Editing a nanobody against an IDEAL domain-containing protein

The target, an IDEAL domain-containing protein from Bacillaceae: MNISGVIRGYMSKNMGVEEFIVHVATLMEKQLKEWDENYEVYVMKLTDYEFIVKNNDTYYGVDISADEIAELQNKNPFALDKKLWIELEHQGLNILRGYGDYLDKVF

The starting nanobody: EVQLVESGGGLVQAGGSLRLSCAASGFTLDDYSGYWYRQAPGKEREWVAAIGILGRTYYADSVKGRFTISRDNSKNTVYLQMNSLKPEDTAVYYCNVASMPLIRAPTDYWGQGTQVTVSS

Here is the predicted structure of the unmutated complex.
């Protein structure tokens, strides 16, 4: 997946916390589906946000507070993406390279 | 037919315990977060507890340390264990479950409620 760093910079500065995690989740799902169409992403608001990636019977999950989302959103345009991808990889999700420049901008 | 059915409510003296159950039928809870709400007469419905898809739990300050939410996906059921009950816990308790997949429309279901009455 390819992504515009300029457009992401605009969105990170202009979206609220909930809009931003949903936007990031949507882009991450697009990247996941380029690897396997069976990937699905869920974003649930509890006290924190629960970011869930499902592939058939396998689930990966990251809990993240609104305050941490806001902190990462203000740090740089791709900081939230990086946090989520690192946590998912730590849980055993395989990250594939060579699918455009999105992950090059994240990492 | 899709249903959520609460059970386990009733009358109990202060300091007592009750366990509420919320059984789902017609769908599986695996992709749903679970919630308990309560509504006392003349008051707005308030959130009590939540449990995530992977089992992480959250509580309102008023019940923290006294109530425990849990789930058993093999029984398709969400539970609320209520200990050290107080008269101010008297309310109708509602089970709610929700699923918010990004590609598909979100879904949620509500139970009909079960009365909990705590006598002093």

The target's site spans strand residues from Glu40 to Asp63, a loop carrying Leu46, and a neighbouring helix. The binder's CDR1 and CDR2 meet the strands and loop, while CDR3 runs alongside Val41 to Val43 and reaches the helix. Numbering is sequential along each chain, not by an antibody scheme.

Nothing here is measured; every structure and outcome is a computed prediction. Each mutant carries one binder edit to the current lead, the best design so far.

1. The binder's Met100 packs against the target's Met44 and shares a backbone hydrogen bond with Val43. Suppose someone swaps in M100V: is that an upgrade for predicted binding? No, more of a wash. Valine keeps the Met44 contact without the hydrogen bond, suggesting that a shorter nonpolar side chain suffices.

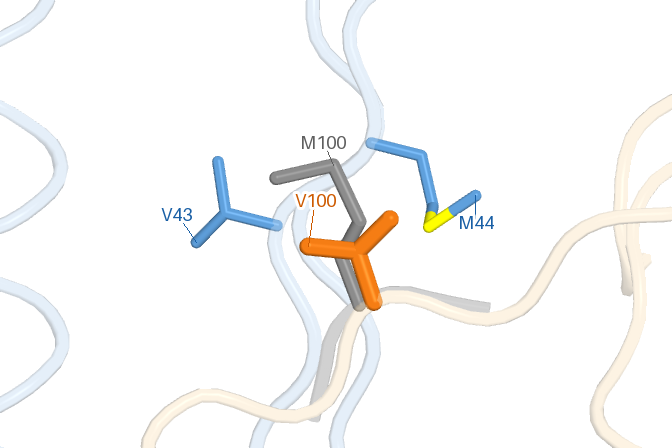
M100V beside the target's Val43 and Met44, with the old side chain gray, the new one orange and target residues blue. Only one of the repeated predictions is pictured each time, with dashes for its possible hydrogen bonds; the description keeps to bonds found in a majority of the models.

2. Is M100E, which puts an acid at that same spot by Val43 and Met44, neutral for predicted binding? No, it's detrimental. The mutant has no reliable placement on the target. Negative charge may sit poorly on a face that already carries Glu40 and Glu50.

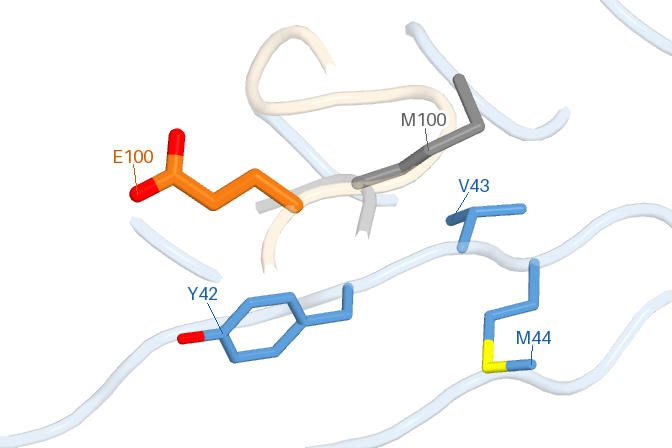
M100E with the target's Tyr42, Val43 and Met44.

3. The binder's Gly52 only grazes the target's Leu46 and Glu50. Is the predicted effect of G52L on affinity positive, negative or null? Negative. The binding position becomes uncertain, perhaps because leucine lacks room or CDR2 needs glycine's backbone freedom.

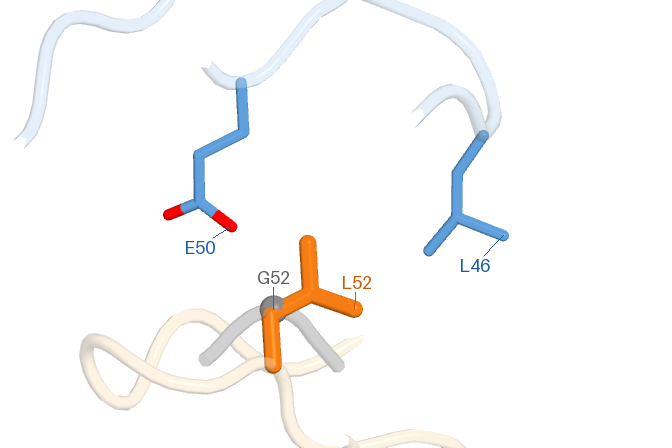
G52L near the target's Leu46 and Glu50.

4. The binder's Leu102 rests against the target's Ala25 and Val41, pairing backbones with the latter. Would L102Q upgrade modelled binding? No, it's a downgrade, with no dependable bound arrangement. A polar amide probably suits this nonpolar nook between helix and strand poorly.

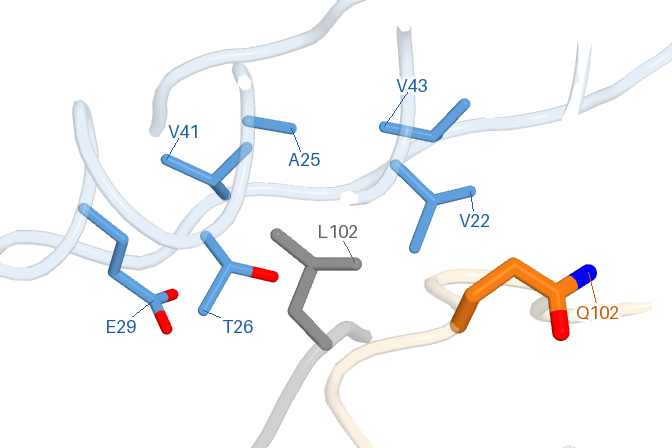
L102Q laid onto the earlier design's pose, with the target's Ala25, Val41 and Val43.

5. Is L102Y, setting an aromatic ring where leucine meets Ala25 and Val41, a neutral change for expected binding? No, it's harmful. Again the complex cannot be modelled with confidence. Tyrosine is plausibly too bulky for the nook.

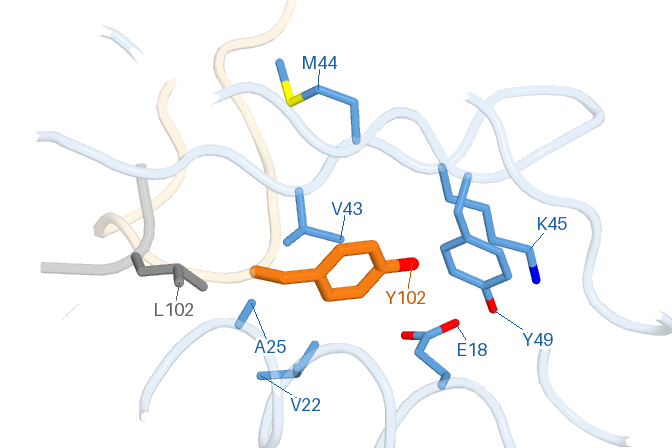
L102Y overlaid on the earlier design's pose, with the target's Val22, Ala25 and Val43.

6. What is the computed effect on affinity of M100N, trading methionine's contacts with Val43 and Met44 for a small amide: positive, negative or null? Roughly null. Asparagine merely brushes both residues. Elsewhere, the binder's Asp30 picks up the target's Tyr59, Pro101 picks up Met44, and Leu102 exchanges Ala25 for Glu18. The binder's Asp31 stops packing on Tyr42, and Arg56 loses its salt bridge to Asp63. These shifts may cancel out.

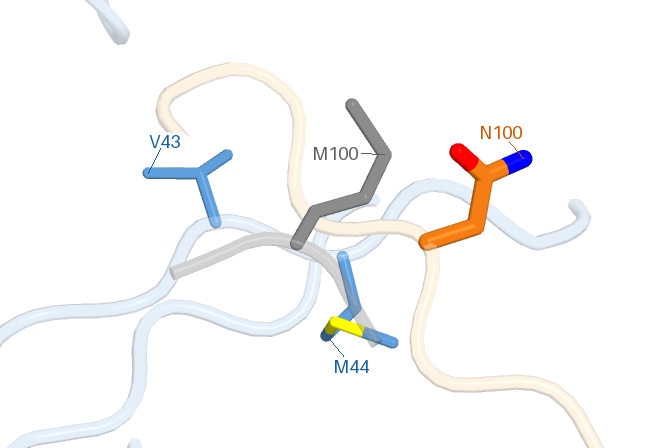
M100N beside the target's Val43 and Met44.

7. The binder's Arg104 forms a salt bridge with the target's Glu40 and a hydrogen bond with Tyr42. Suppose R104D reverses its charge: does predicted binding improve? No, it stays about level. Aspartate makes no lasting contact with the target, so arginine's bonds seem dispensable, as exposed polar contacts competing with water often are.

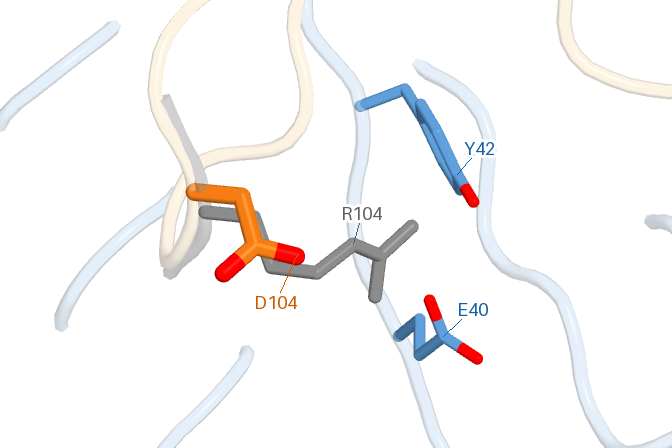
R104D with the target's Glu40 and Tyr42.

8. Is R104I, a nonpolar replacement for that partner of Glu40 and Tyr42, neutral for modelled binding? No, it's detrimental, leaving the binder's placement in doubt. Losing the salt bridge cannot be the whole explanation, since aspartate loses it too. The position may prefer a polar residue, or isoleucine's branching may distort CDR3.

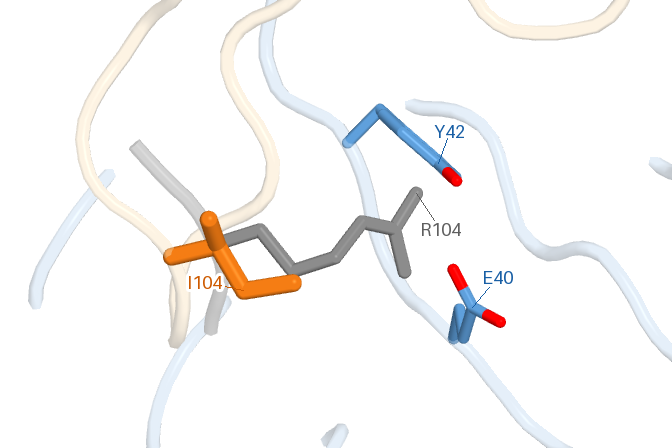
R104I with the target's Glu40 and Tyr42.

9. The binder's Pro101 lies against the target's Tyr42. Is the expected effect of P101Y on affinity positive, negative or null? Negative. No trustworthy complex emerges. Proline restricts the backbone, and may hold the residues on either side in line with the target's strand.

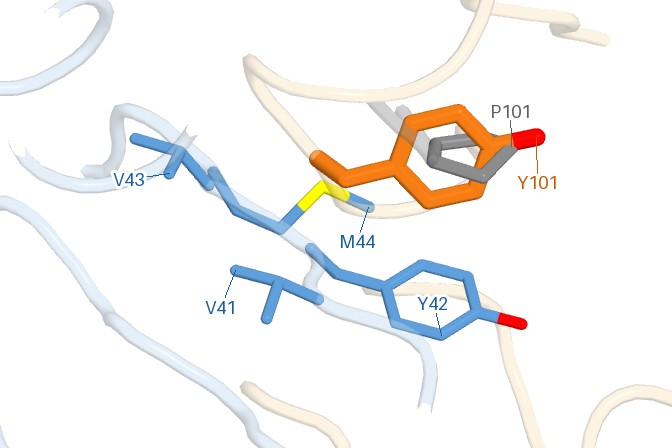
P101Y laid onto the earlier design's pose, with the target's Val41 through Met44.

10. The binder's Ile53 packs against the target's Ile52 and Tyr59, and its backbone hydrogen-bonds to Glu50. Would swapping in I53L be an upgrade for predicted binding? No, a downgrade, with no convincing fit to the site. Leucine has the same size but branches farther from the backbone, so shape probably matters.

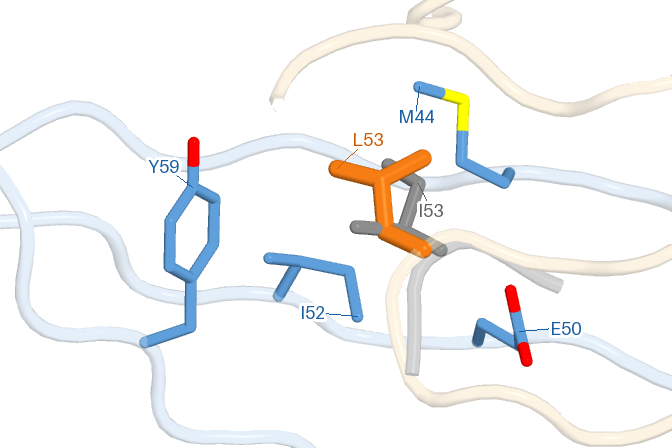
I53L among the target's Met44, Glu50, Ile52 and Tyr59.

11. Is M100R, placing a long basic side chain where methionine meets Val43 and Met44, neutral for predicted binding? No, it's strongly beneficial, and this mutant becomes the current lead. Arginine retains both the backbone bond and the packing, while the binder's Leu102 gains the target's Glu29. With no new salt bridge, the contacts hardly explain so large a gain. General attraction to an acidic surface would fit, given that glutamate hurts and uncharged replacements change little.

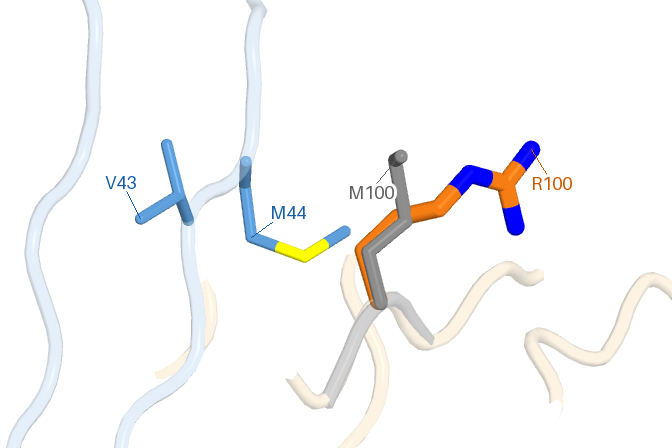
M100R beside the target's Val43 and Met44.

12. With Arg100 carried forward, is the computed effect on affinity of P101F, replacing the proline against the target's Tyr42, positive, negative or null? Strongly negative. The mutant finds no well-defined position. Phenylalanine lacks tyrosine's hydroxyl yet also suffers, pointing to ring bulk or the loss of proline's rigidity.

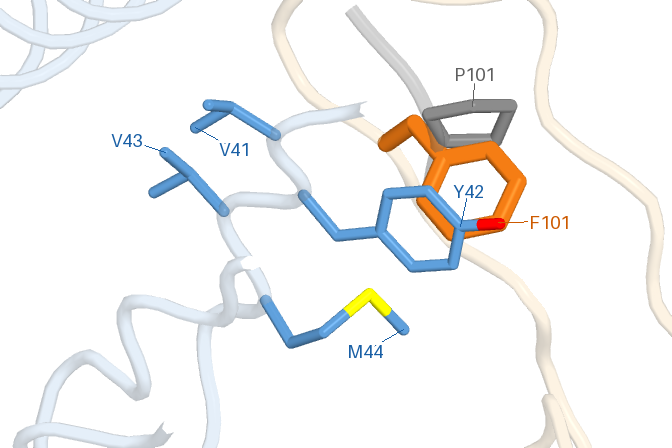
P101F with the target's Val41 through Met44.

13. Suppose I53N makes the binder polar where isoleucine touches the target's Glu50, Ile52 and Tyr59. Is that an upgrade for expected binding? No, a large downgrade. Asparagine still lies against Ile52 and Tyr59, but the backbone bond to Glu50 disappears, as does a hydrogen bond from the binder's Asp31 to Tyr42. Together with the leucine result, this suggests the patch needs both isoleucine's shape and its nonpolar character.

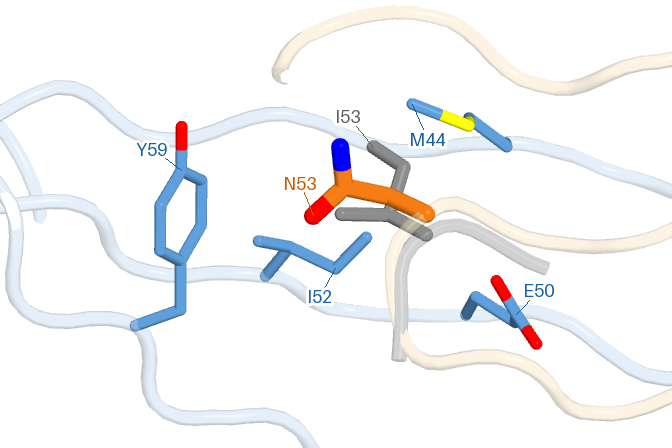
I53N among the target's Met44, Glu50, Ile52 and Tyr59.

14. The binder's Leu102 now touches the target's Ala25, Glu29 and Val41. Is L102V neutral as far as modelled binding goes? No, it's beneficial, and the mutant takes over as the current lead. Valine preserves those contacts and the backbone bond to Val41, adding Thr26 and Val43; the binder's Ile53 also gains Met44. Compact, nonpolar and at home in strands, valine probably nestles in better than leucine, glutamine or tyrosine.

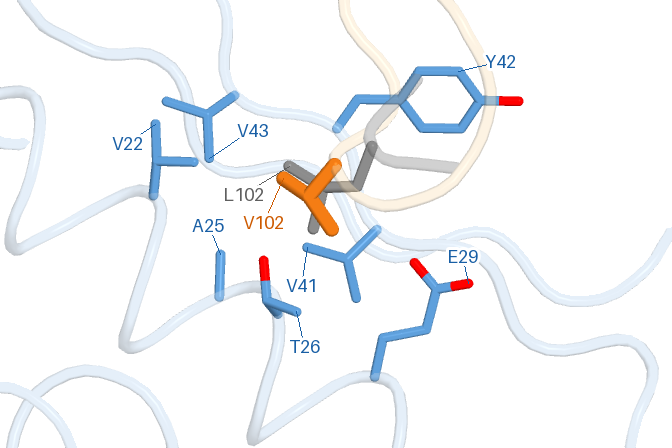
L102V among the target's Ala25, Thr26, Glu29, Val41 and Val43.

15. Next to the retained Val102, the binder's Ile103 leans on the target's Glu29. Is the predicted effect of I103L on affinity positive, negative or null? Positive, so the edit joins the current lead. Leucine leans on the same residue, and the contacts leave the gain unexplained. Its shape may simply sit more comfortably against the helix.

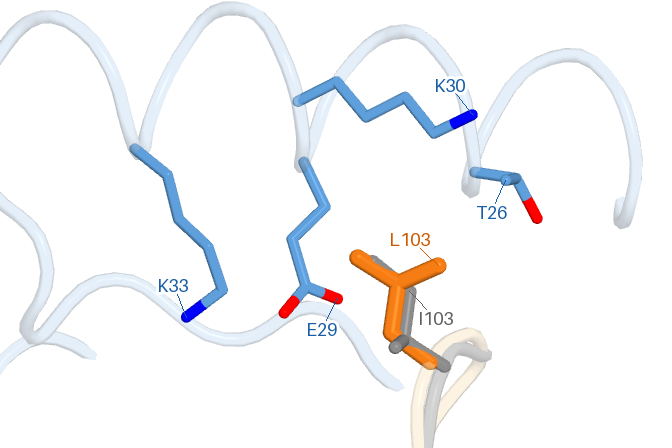
I103L near the target's Thr26, Glu29, Lys30 and Lys33.

16. Suppose P101S puts a small polar residue in place of the proline on the target's Tyr42. Does that upgrade predicted binding? No, it's a steep downgrade. Serine still touches Tyr42, but the binder's Tyr35 loses its hydrogen bond to the Lys45 backbone, and Ile53 parts from Met44 and Ile52. The binder's Asp31 also comes close to the like-charged Glu40. Since small and large replacements both hurt, proline's rigidity is the likeliest requirement.

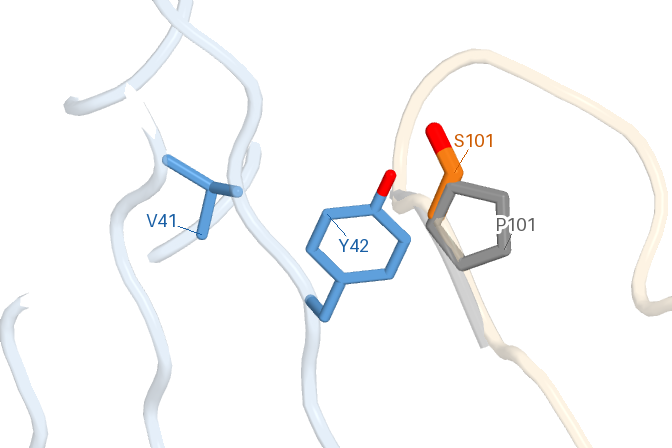
P101S beside the target's Val41 and Tyr42.

The best design combines M100R, L102V and I103L. It is predicted to bind far better than the start, with a confidently modelled interface.

Its sequence: EVQLVESGGGLVQAGGSLRLSCAASGFTLDDYSGYWYRQAPGKEREWVAAIGILGRTYYADSVKGRFTISRDNSKNTVYLQMNSLKPEDTAVYYCNVASRPVLRAPTDYWGQGTQVTVSS

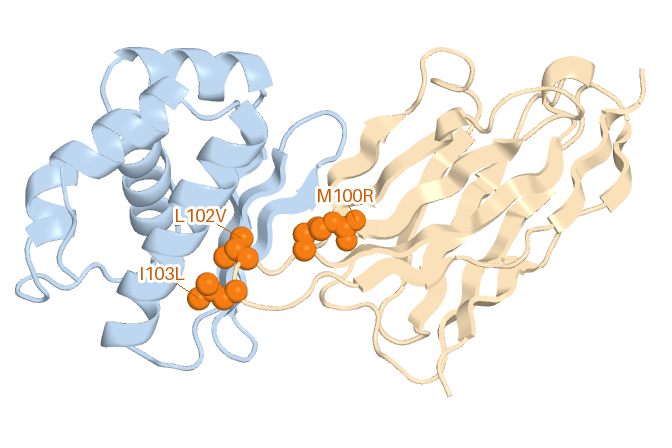
The whole final complex, with the target pale blue, the binder pale orange and side chains that differ from the start as orange spheres.

What does this target want from a binder? The predictions favor a CDR3 that pairs its backbone with the target's Val41 and Val43. They favor arginine at binder position 100 against Met44, proline at 101 against Tyr42, compact nonpolar valine at 102 between helix and strand, and leucine at 103 against Glu29. Position 104 accepts arginine or aspartate.

In CDR2, they favor keeping Gly52, along with Ile53 against the target's Met44, Ile52 and Tyr59. Other binder residues support the modelled interface but remain untested: Asp31 pairs with the target's Lys54, Arg56 with Asp48 and Asp63, Leu54 covers Ile52, and Tyr35 and Tyr58 meet Leu46.

The predictions argue against bulk at binder position 52, leucine or asparagine at 53, an acid at 100, replacing Pro101, polar or aromatic side chains at 102, and isoleucine at 104.